Asp36 sits on a helix of the target, a VOC family protein from Actinomycetes, with its carboxylate facing a nanobody's binding loops. The site also takes in a strand around target Ser101 and a loop around target Arg92. Every structure and binding effect here is computed, and none is measured in a laboratory.

Target sequence: MASRHRTPRGPEVVLSTGASSALLVIYTERLDACHDFYCGLGLELVREQHGSGPVHYAVELAGGMVLELYPARPGHATGRLRLGFTVPASDRFRGGEHRLSDPDGRVVVVEVIEGP

Starting nanobody: QVQLVESGGGLVQAGDSLRLSCAASGRSISDYAMGWFRQALGKEREFVAVISALDGSTYYTDSVKGRFTISRDNAKNTVYLQMNSLKPEDTAVYYCARWSVGITEDIDLEDWVDYWGQGTQVTVSS

A model of the two together, with the target as the first chain:
Amino acid sequence: MASRHRTPRGPEVVLSTGASSALLVIYTERLDACHDFYCGLGLELVREQHGSGPVHYAVELAGGMVLELYPARPGHATGRLRLGFTVPASDRFRGGEHRLSDPDGRVVVVEVIEGP
Amino acid sequence: QVQLVESGGGLVQAGDSLRLSCAASGRSISDYAMGWFRQALGKEREFVAVISALDGSTYYTDSVKGRFTISRDNAKNTVYLQMNSLKPEDTAVYYCARWSVGITEDIDLEDWVDYWGQGTQVTVSS
């Protein structure tokens, strides 16, 4: 059995034992625009609908966290967030850090993973 | 899918005004930033104006500030460019554009356009 060694990011970050992120749901009044945006980062958000519930989008990230986008009633969207993603290099993301804004004005920082 | 169709171009004299329209079909534009680029013969396409979906903020390239005004009518699914005090150097094909990214000063706007219109010619004679 291989143990994964974790190194804290930056000074003062303490590694949490036994806890991890499993799900993040973002509610948005701009569902189609947000879907287009997050897919443009290389996240392949898949359309889902359960029974008579709302159409929403989901993707499982590396490490196992699920990111979901759900429609929000007016005034009931998820508020301000600062989100960070690490993504592999691509034509759009050749290297370094990219500071973007999603359609709702959330800060989205994309760090490019250098390949082998 | 969305289709963007520009109209309102034509031949005018220096000092005249024109209003360009960009009608969208297929999907609503209300949640997307919308804007305009232009390309003069033999030159690279350049940013002209953008209107944000989030708060309606507008941004313009320096050469058109004070003369051009971008606006939107979400009920008609249409974006406008009011062009006043036209000059011969405004002669170009004007393209409508849509973004799914939030508009900031830190991005190359042309690289983040997800849909382009077909273009409408504006010619300003001296």
């Amino acid at each position: 059995m291989a143990s994964r060694h974790r190194t804290p990011r930056g000074p003062e970050v303490v590694l949490s034992t036994g806890a991890s992120s499993a799900l993040l749901v973002i509610y948005t009044e701009r569902l189609d625009a947000c879907h287009d945006f997050y897919c443009g980062l290389g996240l392949e958000l898949v359309r889902e609908q359960h029974g008579s519930g709302p159409v929403h989008y989901a993707v499982e990230l590396a490490g196992g966290m699920v990111l979901e986008l759900y429609p929000a009633r007016p005034g009931h969207a998820t508020g301000r967030l600062r989100l960070g993603f690490t993504v592999p290099a691509s034509d759009r993301f050749r290297g370094g850090e990219h500071r973007l804004s999603d359609p709702d004005g959330r800060v989205v920082v994309v760090e490019v993973i250098e390949g082998p | 899918q969305v289709q963007l169709v520009e109209s309102g171009g034509g031949l005018v004299q220096a000092g005249d005004s024109l209003r360009l329209s960009c009608a969208a079909s297929g999907r609503s534009i209300s949640d997307y930033a919308m804007g305009w680029f232009r390309q003069a013969l033999g030159k690279e396409r350049e940013f002209v104006a953008v209107i944000s979906a989030l708060d309606g903020s507008t941004y313009y390239t320096d050469s058109v500030k004070g003369r051009f005004t971008i606006s939107r009518d979400n009920a008609k699914n249409t974006v406008y460019l009011q062009m006043n005090s036209l000059k011969p150097e405004d002669t170009a094909v004007y393209y409508c554009a849509r973004w799914s990214v939030g508009i900031t000063e830190d991005i190359d706007l042309e690289d983040w356009v997800d849909y382009w219109g077909q273009g409408t010619q504006v010619t300003v004679s001296s």

Numbering is sequential along each chain rather than by an antibody scheme, and all swaps are in the binder. At the start, binder Arg27 and Tyr32 in CDR1 and Arg98 in CDR3 converge on target Asp36, while binder Ser100 and Val101 rest against target Phe37. The starting nanobody is the first running best.

## Design 1: L54W/R98P/T104S

Leu54 in CDR2 packs against target Asp104. In CDR3, Arg98 forms a salt bridge with target Asp36, and Thr104 grazes target Ser101. By the model, this design is far less likely to bind than the running best, and it has no reliable pose. Proline removes a charge pair and constrains the loop's base, a plausible cause, though the other swaps may contribute.

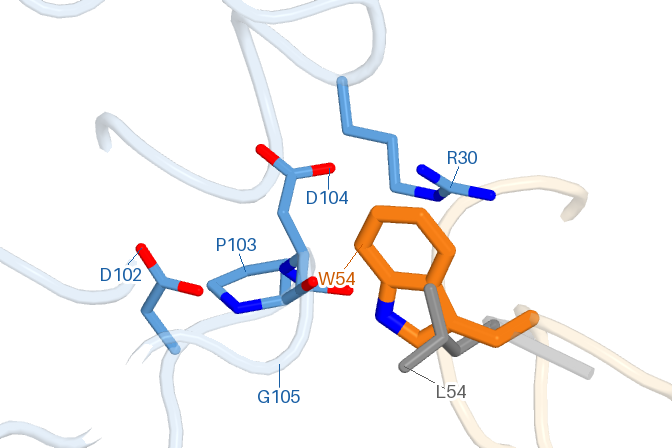
L54W laid onto the earlier pose, with the old side chain gray, the new one orange, and target Arg30 and Asp102 to Gly105 blue. The close-ups each come from a single predicted structure, whose polar contacts are dashed; a bond that most other predictions lack is treated as absent in the text.

## Design 2: G102D

Gly102 in CDR3 makes a backbone-to-backbone hydrogen bond with target Ser101. With aspartate here, the design comes out far behind in the prediction. No dependable pose emerges. Glycine probably lets the backbones approach closely, whereas aspartate adds bulk and a negative charge near target Asp102.

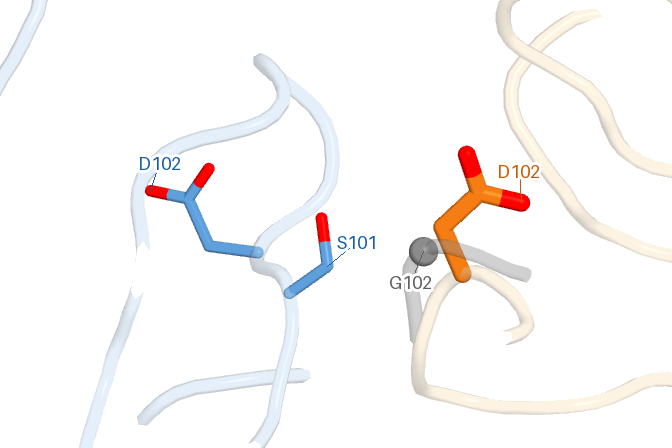
G102D beside target Ser101 and Asp102.

## Design 3: D31L/L54S

Asp31 in CDR1 lies against target Arg30, and Leu54 against target Asp104. The pair of swaps is much less likely to bind, by the model, which cannot place the nanobody with confidence. Leucine gives up a charge that complements the arginine and serine offers less packing surface, so either could be responsible.

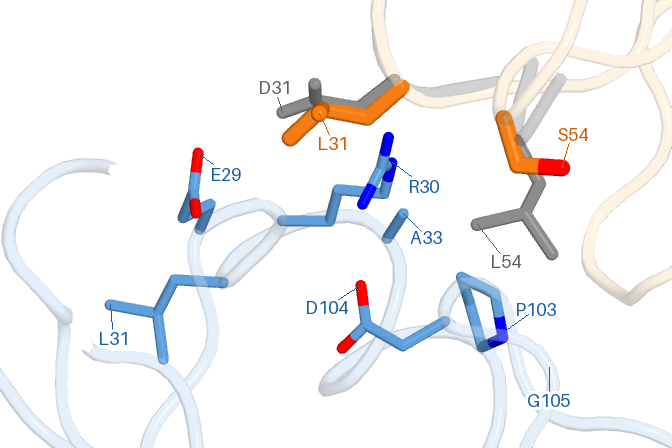
D31L/L54S laid onto the earlier pose, near target Arg30 and Asp104.

## Design 4: D111R

Asp111 in CDR3 hydrogen-bonds through its backbone to target Arg92. This design comes out far ahead in the prediction and becomes the running best. Arg111 packs against target Arg92 and hydrogen-bonds to its backbone, while binder Val113 gains a backbone hydrogen bond to the same residue. The long side chain probably fits this loop better, and losing a negative charge near target Asp91 may help.

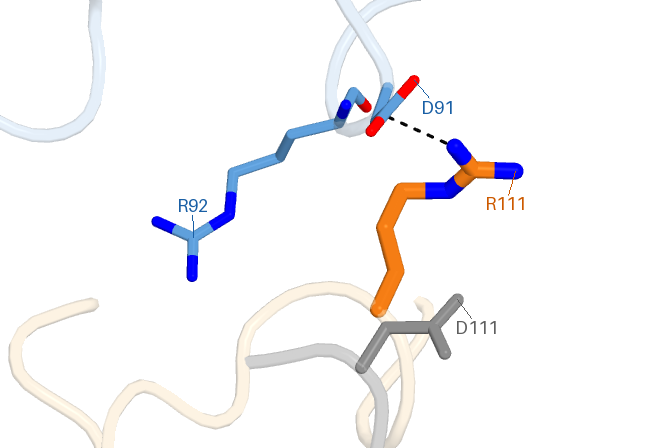
D111R with target Asp91 and Arg92.

## Design 5: L54F

Leu54 rests on target Asp104. The phenylalanine version is less likely to bind than the running best, by the model. Phe54 still packs on that aspartate, and binder Arg27 regains its starting salt bridge to target Asp32, so the contacts do not explain the decline. A rigid ring may simply suit this polar turn less well.

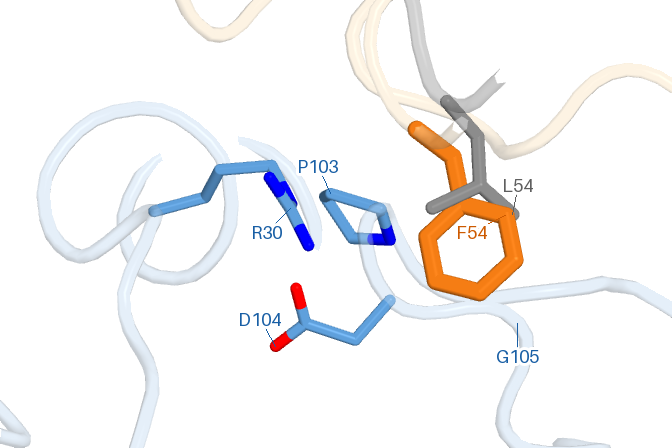
L54F near target Arg30, Pro103, Asp104 and Gly105.

## Design 6: D31F

Asp31, which leans on target Arg30, now changes alone. The prediction puts the design far behind, with no trustworthy pose. A small acidic side chain seems to suit the arginine better than a hydrophobic one, which would also fit the result with leucine in design 3.

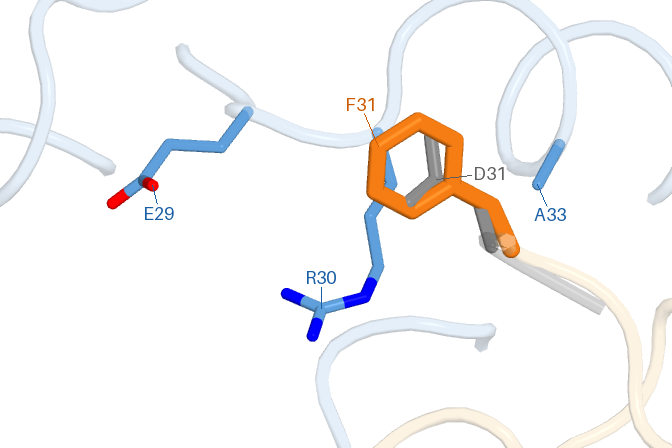
D31F among target Glu29, Arg30 and Ala33.

## Design 7: Y32K/G102S

Tyr32 in CDR1 packs on target Ala33 and hydrogen-bonds to target Asp36 and to the backbone of target Asp32 and Ala33. Gly102 pairs with the backbone of target Ser101. By the model, binding is far less likely, and no pose is convincing. Lysine lacks the ring that covers the helix, and serine may crowd the strand, but their effects cannot be separated.

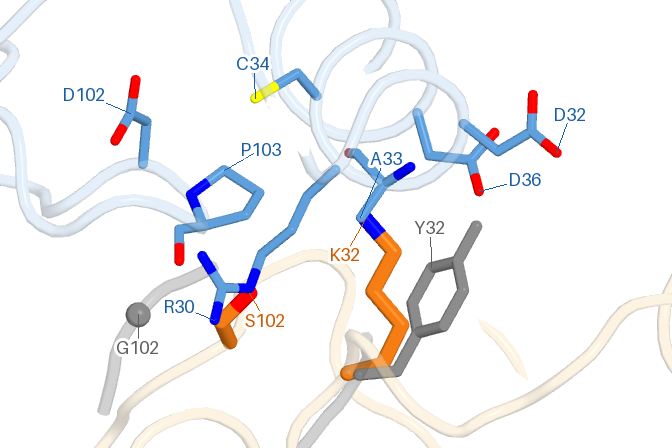
Y32K/G102S laid onto the earlier pose, near target Asp32, Ala33, Asp36 and Asp102.

## Design 8: S52D/E110R/W112L

Ser52 in CDR2 and Glu110 in CDR3 have no lasting contact with the target, while Trp112 in CDR3 packs against target Arg92, Phe93 and Leu100. The design comes out ahead in the prediction, and all three swaps enter the running best.

Asp52 and Arg110 stay clear of the target. Leu112 loses target Leu100 but still packs on Arg92 and Phe93, adding a backbone hydrogen bond to Arg92. Binder Arg111 shifts its hydrogen bond from the backbone of target Arg92 to that of Asp91, and binder Val113 loses its bond to Arg92. Binder Tyr32 now packs on target Asp36, and binder Ser100 bonds to the backbone of target Phe37. CDR3 appears to settle differently, though no single swap can be credited.

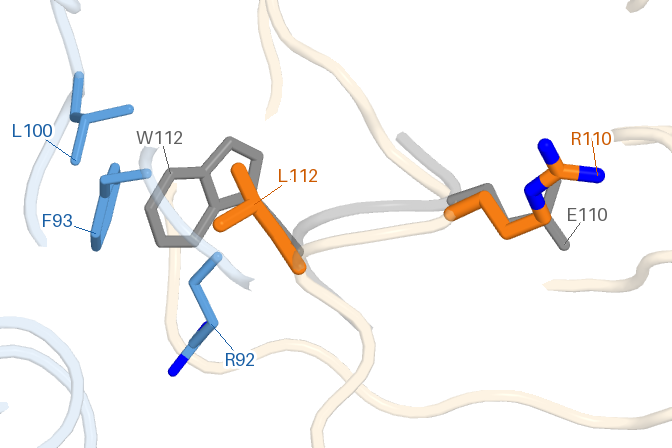
W112L and E110R, with target Arg92, Phe93 and Leu100.

## Design 9: L54Q/G102A/L112E

Leu54 now only brushes target Arg30 and Pro103 to Gly105. Gly102 holds its backbone bond to target Ser101, and Leu112 sits on target Arg92 and Phe93. The combination is far less likely to bind, by the model, and its placement is uncertain. Even alanine may be too large at position 102, and glutamate is a poor partner for a phenyl ring, but neither idea is tested alone.

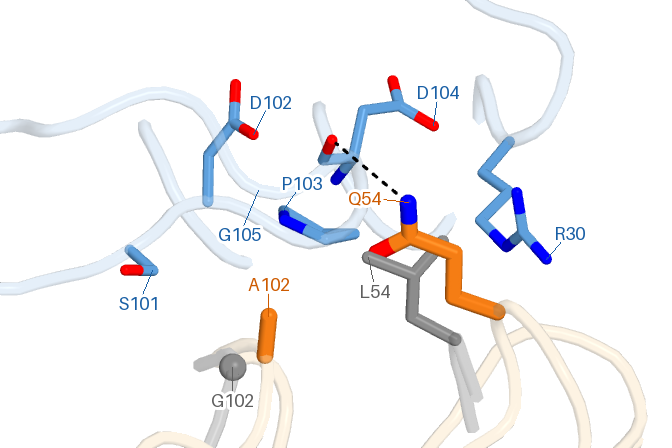
L54Q/G102A near target Arg30 and Ser101 to Gly105.

## Design 10: A53G

Ala53 in CDR2 makes no steady contact with the target. The design comes out about level in the prediction, so the running best stands. Gly53 makes no contact either, which probably explains the tolerance. Binder Ser100 loses its hydrogen bond to the backbone of target Phe37 at no evident cost.

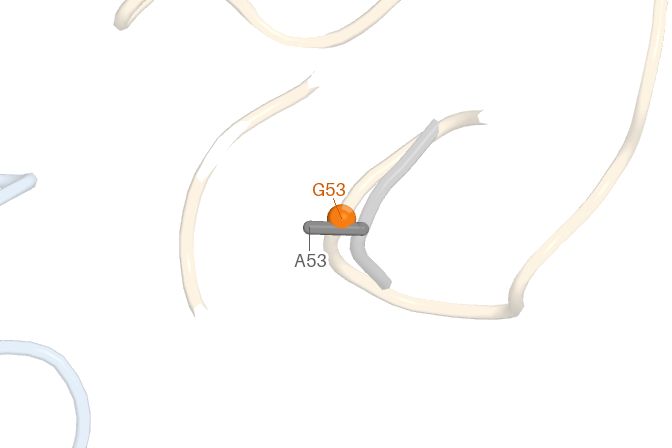
A53G, with no target residue close enough to draw.

## Design 11: Y32N/D114I

Tyr32 packs on target Ala33 and Asp36 and hydrogen-bonds to the latter. Asp114 in CDR3 lies near the like charge of target Asp36 but forms a salt bridge with target Arg92. This design falls far behind in the prediction and yields no reliable pose. Asparagine lacks tyrosine's reach and isoleucine cannot pair with arginine, so both swaps may cost something.

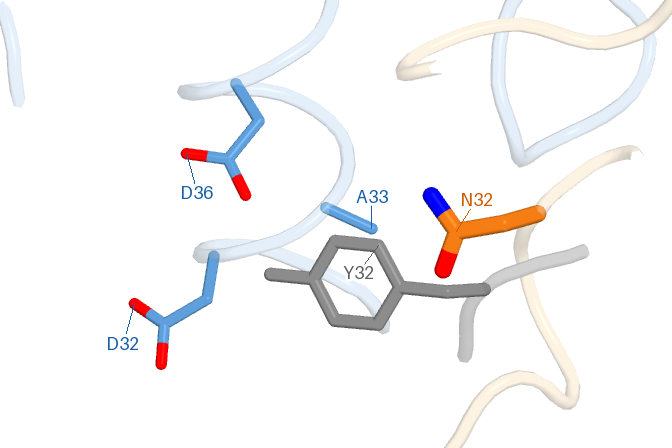
Y32N facing target Asp32, Ala33 and Asp36.

## Design 12: D114A

Asp114, between target Asp36 and Arg92, is swapped on its own. By the model, the alanine design is much less likely to bind, and no firm pose is found. The salt bridge to Arg92 apparently outweighs any repulsion from Asp36, a reading that also fits isoleucine in design 11.

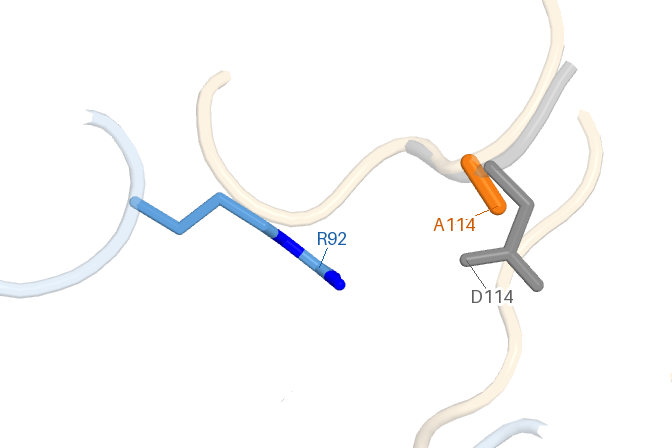
D114A beside target Arg92.

## Design 13: R111L/L112W

Arg111 packs on target Asp91 and Arg92 and hydrogen-bonds to the Asp91 backbone, close to the like charge of target Arg94. Leu112 packs on target Arg92 and Phe93, with a backbone bond to Arg92. The design is about as likely to bind as the running best, by the model, and is not carried forward.

Leu111 keeps the packing and bonds through its backbone to target Arg92. Trp112 reaches target Leu100 again, while binder Tyr32 stops packing on target Asp36. Positive charge thus seems dispensable at position 111, at least alongside tryptophan. The predicted gain in design 4 may owe more to packing and to removing aspartate.

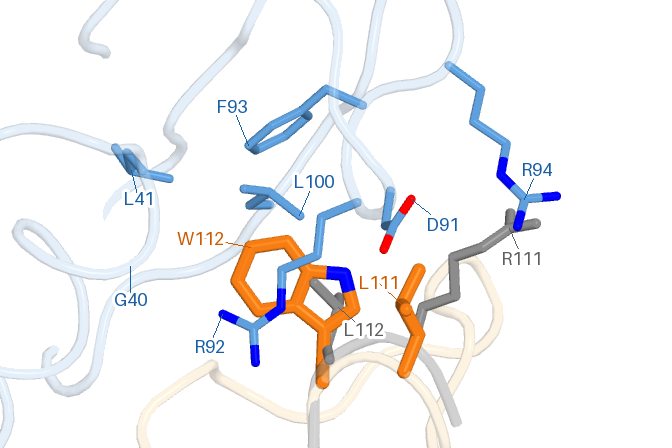
R111L/L112W against target Asp91 to Arg94 and Leu100.

## Design 14: D31F/L54V/T104S

Asp31 packs on target Arg30 and now forms a salt bridge with it. Leu54 skims the turn around target Asp104, and Thr104 skims target Ser101. The prediction leaves this design far behind, without a credible pose. D31F alone had the same effect in design 6, so it may suffice here, and little can be learned about the other swaps.

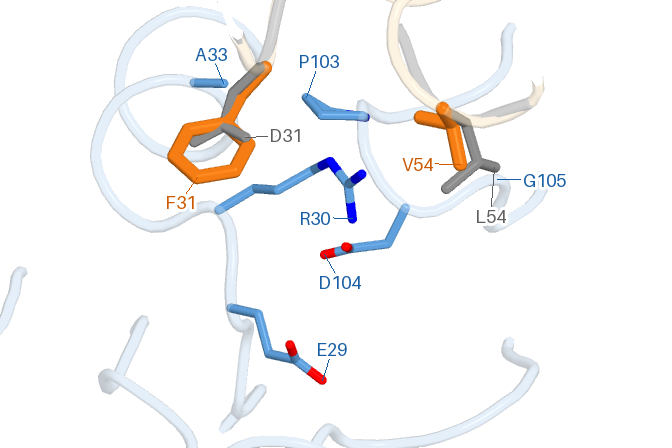
D31F/L54V laid onto the earlier pose, near target Arg30 and Asp104.

## Design 15: S30K/W99T

Neither Ser30 in CDR1 nor Trp99 in CDR3 touches the target consistently. The design is more likely to bind, by the model, and becomes the running best. Lys30 stays out of contact and Thr99 only grazes target Arg92, so the contacts leave the gain unexplained. Loop shape or overall charge could play a part.

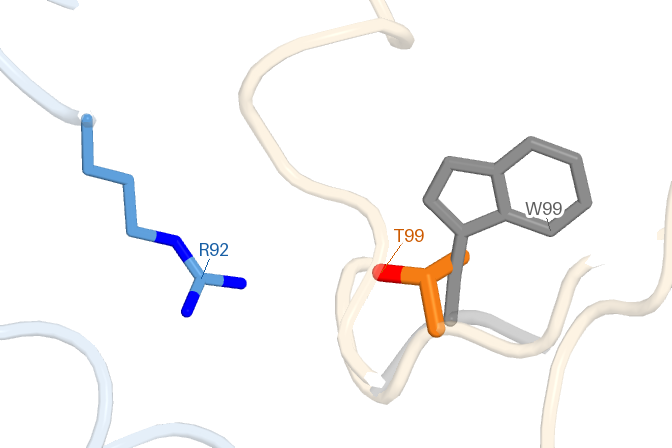
W99T near target Arg92.

## What the target wants

Design 15 is the overall best, carrying S30K/S52D/W99T/E110R/D111R/W112L. It comes out far ahead of the start in the prediction, with a confidently modelled interface.

Final nanobody: QVQLVESGGGLVQAGDSLRLSCAASGRSIKDYAMGWFRQALGKEREFVAVIDALDGSTYYTDSVKGRFTISRDNAKNTVYLQMNSLKPEDTAVYYCARTSVGITEDIDLRRLVDYWGQGTQVTVSS

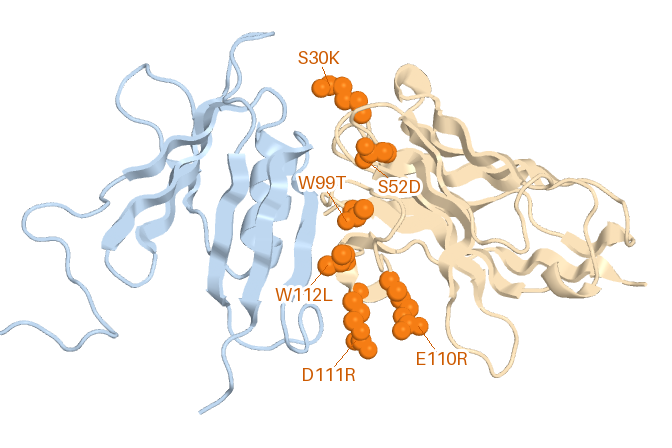
The whole final complex, with the target pale blue, the binder pale orange, and side chains that differ from the start as orange spheres.

The predictions favor acidic binder residues opposite the target's arginines, with Asp31 facing Arg30 and Asp114 facing Arg92. They also favor binder Gly102, whose backbone pairs with target Ser101. On the target helix, binder Arg27, Tyr32 and Arg98 surround Asp36, and binder Ser100 and Val101 cover Phe37. These persist in the best design, though none is tested alone.

Along the target's Asp91 to Phe93 loop, the predictions favor side chains with a sizeable nonpolar surface: arginine or leucine at binder position 111, with leucine or tryptophan, respectively, at 112. They argue against aspartate at binder position 111, hydrophobic replacements for binder Asp31 or Asp114, phenylalanine at binder position 54, and probably any side chain at binder position 102.